Designing a minibinder against PduA

The target is the propanediol utilization protein PduA from Bacillota: MGIAIGLIEVKSLARGLMVADSCLKAAPVDVKIRTTCPGKSLIILTGEIGAVTSAVEHGVTAGGITVISSLILGNLHPDVLPALAGVAAVPSKGALGVLETFSVTAAIKAADTAAKAAVVELLDIRLAYGLGGKGVVIITGGVGAVQAAINAAAQPLKEEGELVDAVVIPSPHPEVWEQLK

The starting binder has 71 residues: DREEELEELKRRLYNTYASYKEMRRRFRRRRRRRRRGRRRGRRREEEEEEEETEKYYREMIKILIQILQLL

Backbone model:
Amino acid sequence: MGIAIGLIEVKSLARGLMVADSCLKAAPVDVKIRTTCPGKSLIILTGEIGAVTSAVEHGVTAGGITVISSLILGNLHPDVLPALAGVAAVPSKGALGVLETFSVTAAIKAADTAAKAAVVELLDIRLAYGLGGKGVVIITGGVGAVQAAINAAAQPLKEEGELVDAVVIPSPHPEVWEQLK
Amino acid sequence: DREEELEELKRRLYNTYASYKEMRRRFRRRRRRRRRGRRRGRRREEEEEEEETEKYYREMIKILIQILQLL
Repeated sequence: MGIAIGLIEVKSLARGLMVADSCLKAAPVDVKIRTTCPGKSLIILTGEIGAVTSAVEHGVTAGGITVISSLILGNLHPDVLPALAGVAAVPSKGALGVLETFSVTAAIKAADTAAKAAVVELLDIRLAYGLGGKGVVIITGGVGAVQAAINAAAQPLKEEGELVDAVVIPSPHPEVWEQLK
Repeated sequence: DREEELEELKRRLYNTYASYKEMRRRFRRRRRRRRRGRRRGRRREEEEEEEETEKYYREMIKILIQILQLL
């Protein structure tokens, strides 16, 4: 039995507070609320996986149509965790893949899909900060692997209307790598 | 202070992840060296790798939670 992180992305700060209240009443979890952009919030839940699961379920119900998406970071690819913290060292070689999404939770799901689909390295997952509440996933690896990972992750995003853009740069100019540092 | 604590937690997360990757390389090397055969030996090795993976995942989650609490 382990510790988990739950995320609920909500269209409104006011509703985000109500959602957080419902989560806290449903299970013994810790809650943080972050504004991802004006008019959106991210409810961050931590605790034991059973408690987080229950809190997410109740919070999503309470948020209703204001909930953009939710997810639990208990069963994602291990590479997703350091990428979320921005702690990857940026390599100077390989192909570069970039996915951009309209929501934070979509970016995290896309990163997980990409890491599971091919042998690639997740360099960064940028959430909302300076992106108007959007998410960005940055990956590297061999060009074939990066293309496969980007294709696999972009497909569900397109179907859900979450994909802003997806690009692969097979051999980036060295100055491009410097901008990622 | 808060900024120093955040940077220390990020360093810990990166180091834990690096150790996780090295653990995965060790199990791959053991599988290549093994003259193989016994189904029981393979199952035991798989169980060991799963247990180590769970340990690293839990540690990374704990550190990530502390990072999120400082943001």

The binder's first helix lies against target Pro78, Asp79, Pro82 and Val87, while its second covers the target's strand residues Ile3, Ile5 and Thr46 and helical Leu81. All structures and binding outcomes here are computed, not measured. Each mutant is compared with its parent, the best design so far.

Ile67→Ser with Leu68→Phe would impair recognition of the target. True? True, predicted recognition is greatly impaired. On the second helix, Ser67 loses isoleucine's faint touch on target Ala85, while Phe68 keeps target Ile5 and adds Ile44. These contacts hardly explain so large a drop.

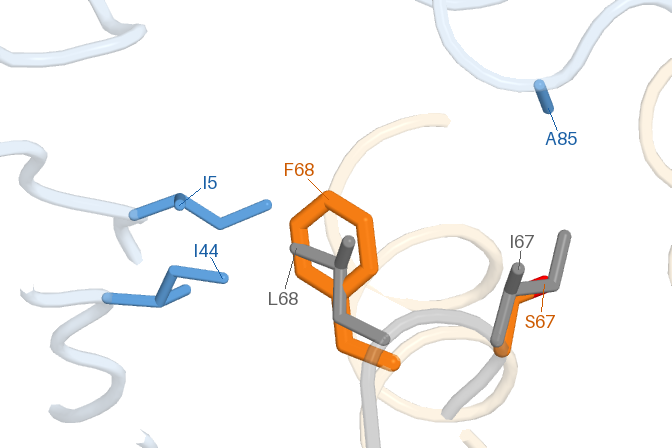
Leu68→Phe and Ile67→Ser near target Ile5, Ile44 and Ala85, with old side chains gray, new ones orange and target residues blue. Only one of the repeated predictions is pictured each time, with dashes for its possible hydrogen bonds; the text follows the consensus of the predictions, so the two can differ.

Does the Leu13→Ile, Lys62→Trp mutant outperform the parent? No, it is predicted to underperform badly, with no reliable pose. The parent's Leu13 rests on target Pro82 and Val87, and its Lys62 on target Ile3. Isoleucine's branching or tryptophan's bulk might spoil that fit.

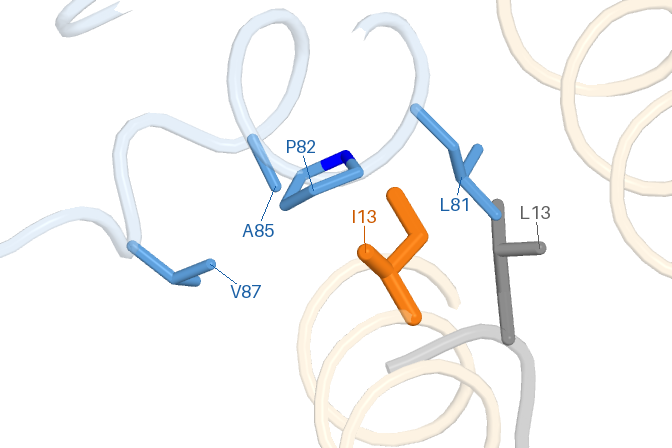
Leu13→Ile near target Leu81, Pro82, Ala85 and Val87.

What happens to binding with Glu54→Gln and Leu68→Ile? The prediction is roughly unchanged. Position 54 has no lasting target contact either way. Ile68 keeps target Ile5 and adds Ile44, and binder Arg24 gains a salt bridge to target Asp79, without evident benefit. The parent stays.

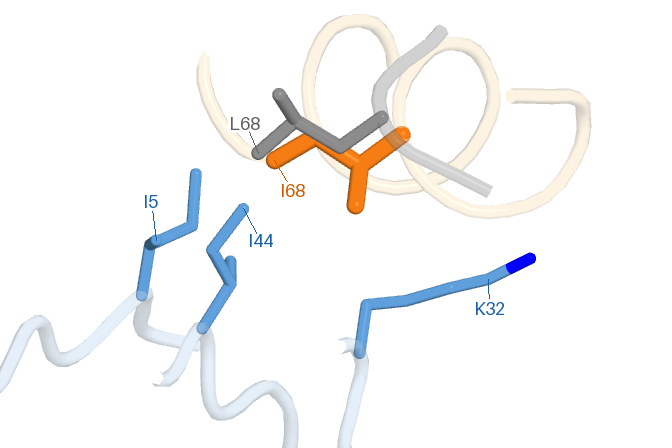
Leu68→Ile near target Ile5, Lys32 and Ile44.

Should we expect Leu13→Phe with Ile61→Ala to leave binding intact, or change it? Expect a change for the worse. Phe13 extends to target Leu81 and Ala85, but Ala61 keeps only target Ile5, giving up Ile3, Leu73 and Leu81. The binder shifts, perhaps because alanine underfills this hydrophobic patch.

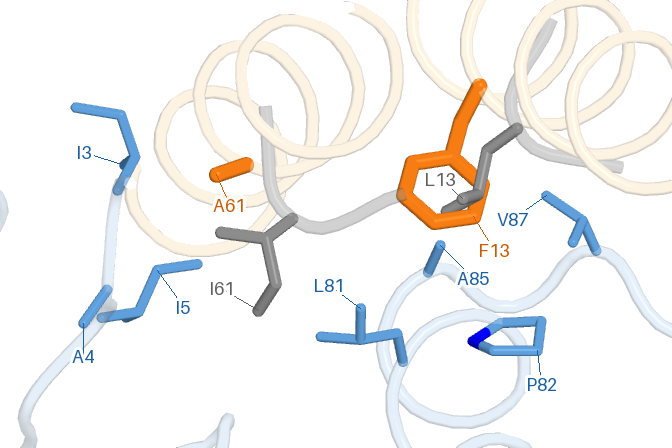
Leu13→Phe and Ile61→Ala near target Ile3, Ile5, Leu81, Pro82 and Val87.

Tyr17→His with Tyr57→Leu would impair recognition. True? Not true; predicted recognition improves, and this mutant becomes the parent. On the first helix, His17 preserves tyrosine's hydrogen bond to target Asp79, reaches target Ala88 and Ala89, and hydrogen-bonds to the latter's backbone. On the second, Leu57 surrenders hydrogen bonds to the backbone of target Leu73 and Leu76 but still meets Pro78 and Leu81. Smaller side chains may let the helices settle better, though neither mutation is tested alone.

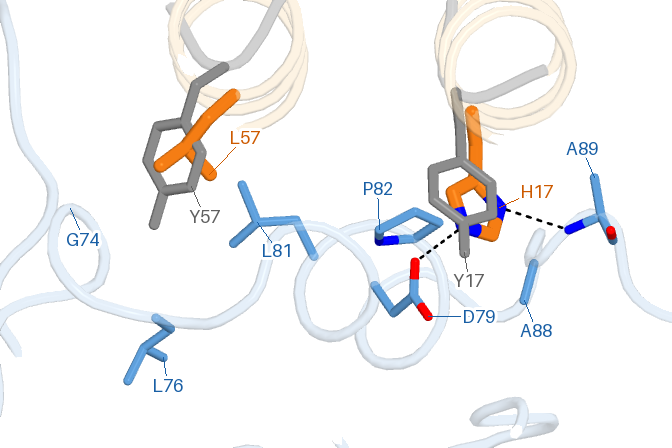
Tyr57→Leu and Tyr17→His near target Leu76, Asp79, Leu81, Ala88 and Ala89.

Does the Lys10→Ile, Gln69→Tyr mutant bind better than its parent? No, it is predicted to do far worse and has no dependable placement. The parent's Lys10 lies against target Val87, while its Gln69 only grazes target Lys32. Those modest contacts leave the cause unclear.

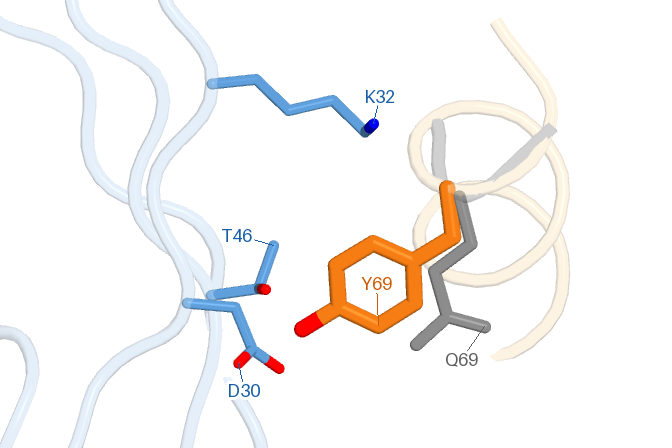
Gln69→Tyr, laid onto the earlier design's pose, near target Asp30, Lys32 and Thr46.

What happens if we take Ile61→Ser and Ile65→Leu? Predicted binding gets much weaker. Ser61 merely brushes target Ile3, Ile5 and Leu81, where isoleucine packed, and Leu65 keeps target Thr46 but loses Ile3 and Ile5. A small polar residue probably suits this greasy surface poorly, and leucine's shape may add to the loss.

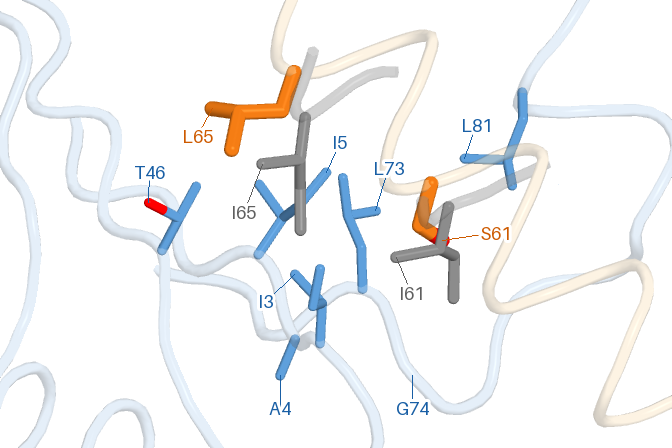
Ile61→Ser and Ile65→Leu near target Ile3, Ile5, Thr46 and Leu81.

Would Tyr20→Arg with Leu64→Met preserve binding or alter it? Predicted binding worsens sharply, and no convincing pose emerges. In the parent, Tyr20 covers target Pro78 and Leu64 meets target Ile5. Flexible replacements, one of them charged, may cover these nonpolar residues less well.

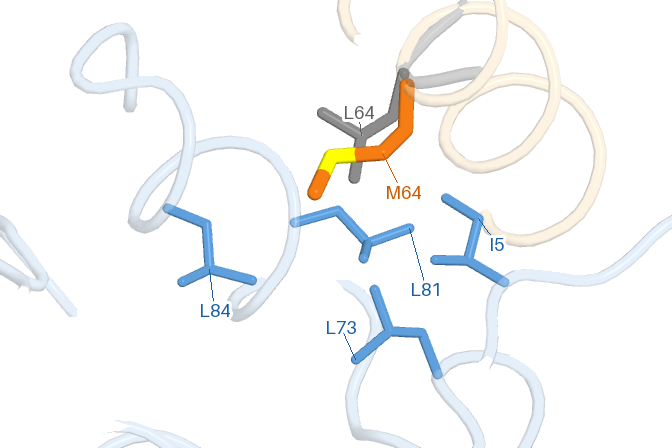
Leu64→Met, laid onto the earlier design's pose, near target Ile5, Leu73, Leu81 and Leu84.

Lys21→Arg with Met60→Val would harm recognition. True? True, the predicted harm is severe, leaving the pose uncertain. The parent's Lys21 forms salt bridges with target Asp79 and Glu121, and its Met60 spans target Pro78, Leu81 and Pro82. Arginine keeps the charge, so its shape or valine's short reach could be responsible.

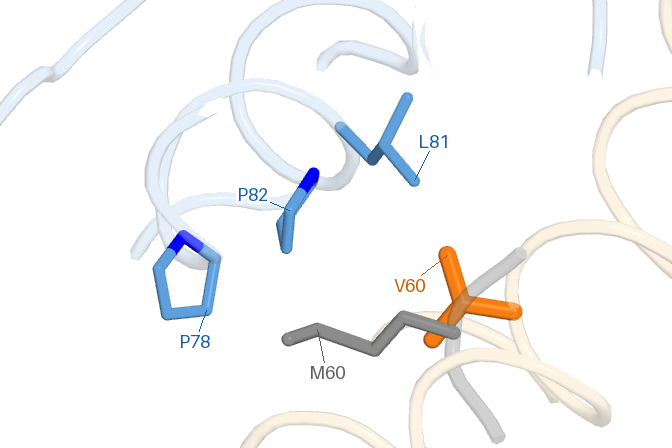
Met60→Val near target Pro78, Leu81 and Pro82.

Does the Lys10→Gly, Leu71→Met mutant beat the parent? No, its predicted binding falls far behind, without a trustworthy pose. Glycine has no side chain to offer target Val87 and may loosen the first helix. The parent's terminal Leu71 hydrogen-bonds to target Arg34 through its backbone, which methionine could in principle also do.

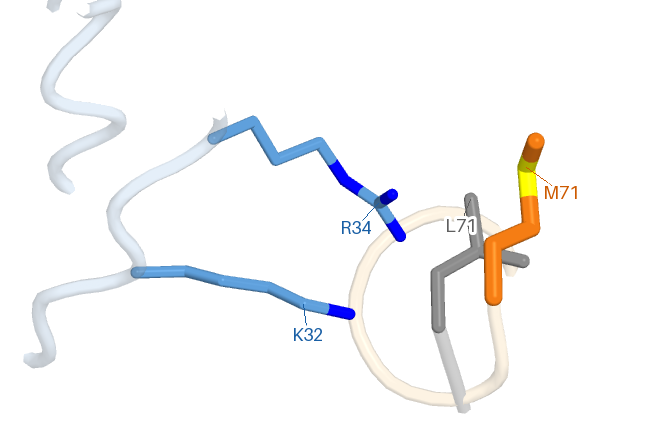
Leu71→Met near target Lys32 and Arg34.

What becomes of binding with Ile61→Leu and Leu64→Phe? It is predicted to improve, making this the new parent. Leu61 releases target Ile3 but holds Ile5 and Leu81. Where Leu64 reached only target Ile5, Phe64 also meets Leu81, Leu84 and Ala85. The ring plausibly fills the hydrophobic space between target strand and helix, although the two mutations share the credit. Binder Lys21 also gains a hydrogen bond to the backbone of target Ala89.

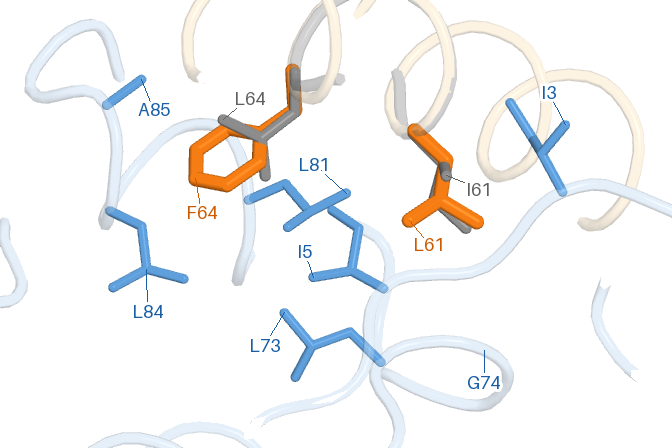
Ile61→Leu and Leu64→Phe near target Ile3, Ile5, Leu81, Leu84 and Ala85.

Should we expect Lys21→Asp with Ile67→Met to change binding? Yes, expect it to be far worse. Asp21 loses lysine's bonds to target Ala89 and Glu121, and the glutamate probably repels it. Met67 finds target Leu84 and Tyr129 where isoleucine had no stable contact, but the binder moves and its first helix loses contacts with target Val87.

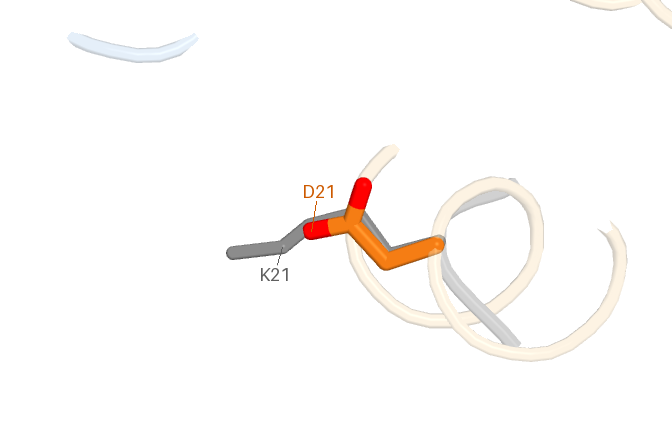
Lys21→Asp, with the old binder laid onto the new pose and no target residue close enough to draw.

Tyr20→Pro with Gln69→Lys would impair recognition. True? True, predicted recognition suffers greatly. Pro20 loses the contact with target Pro78, and nearby binder His17 loses its hydrogen bond to target Ala89, perhaps because proline distorts the helix. Lys69, like glutamine, only skims target Asp30 and Lys32.

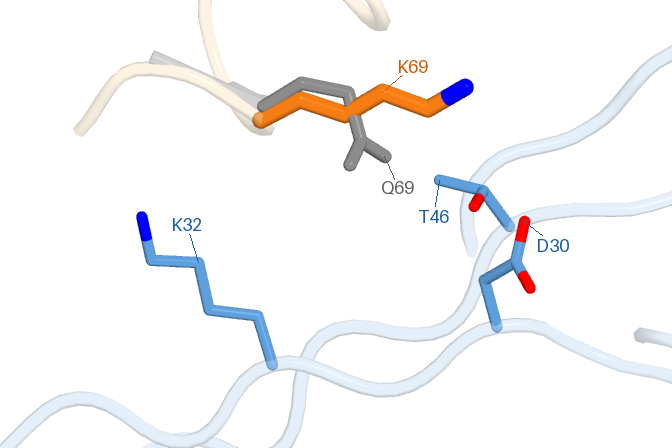
Gln69→Lys near target Asp30, Lys32 and Thr46.

Does the Glu8→Asp, Glu54→Gln mutant outperform the parent? No, they are predicted to perform alike, so the parent remains. Neither position holds the target before or after, which likely explains the tolerance.

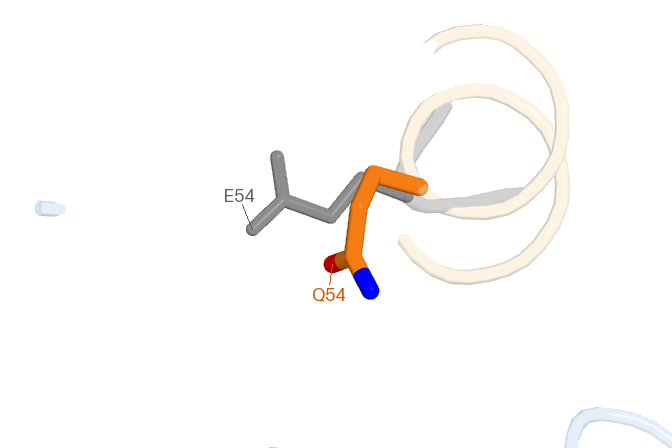
Glu54→Gln, with no target residue close enough to draw.

What happens to binding with His17→Met and Phe64→Val? It is predicted to weaken drastically, with no credible pose. Methionine cannot reproduce histidine's hydrogen bonds to target Asp79 and Ala89, and valine is probably too short to span target Ile5 and Leu84. Either could account for the fall.

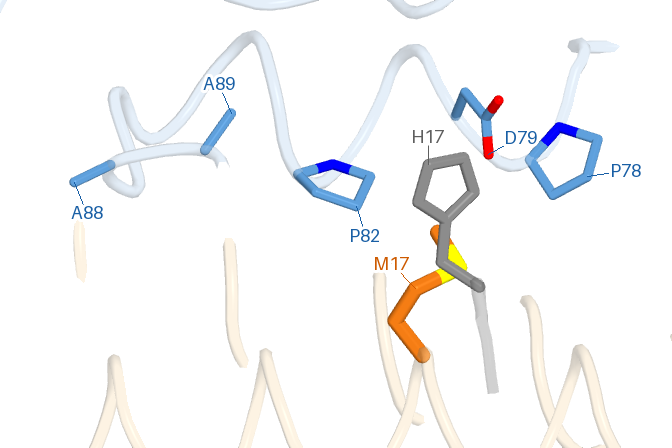
His17→Met near target Pro78, Asp79, Pro82, Ala88 and Ala89.

The best design carries Tyr17→His, Tyr57→Leu, Ile61→Leu and Leu64→Phe, and is predicted to bind far better than the start, with a confidently modelled interface: DREEELEELKRRLYNTHASYKEMRRRFRRRRRRRRRGRRRGRRREEEEEEEETEKYLREMLKIFIQILQLL

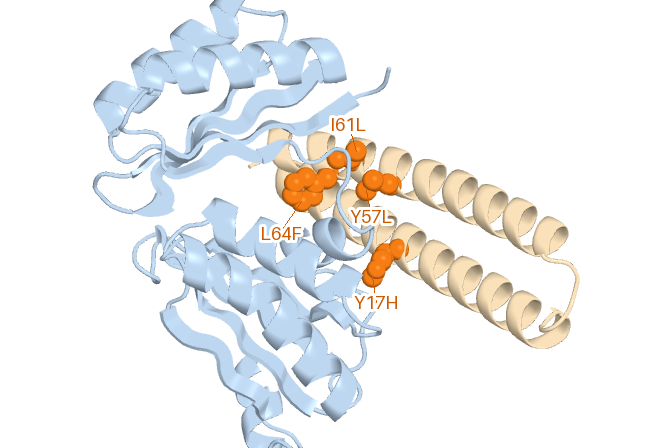
The final complex, with the target pale blue, the binder pale orange and side chains that differ from the start as orange spheres.

The predictions favor substantial hydrophobic side chains on the second helix: Met60 over target Pro78 and Pro82, with Leu61, aromatic Phe64, Ile65 and Leu68 around target Ile5. On the first helix, they favor Lys10, Leu13 and Tyr14 against target Val87, Tyr20 on target Pro78, hydrogen-bonding His17 between target Asp79 and Ala89, and positive Lys21 facing target Glu121. Binder positions 8 and 54 tolerate conservative changes.

Because the mutations come in pairs, individual blame remains an inference. Still, the predictions argue against small residues at binder positions 60, 61 and 64, negative charge at 21, and glycine or proline within the first helix.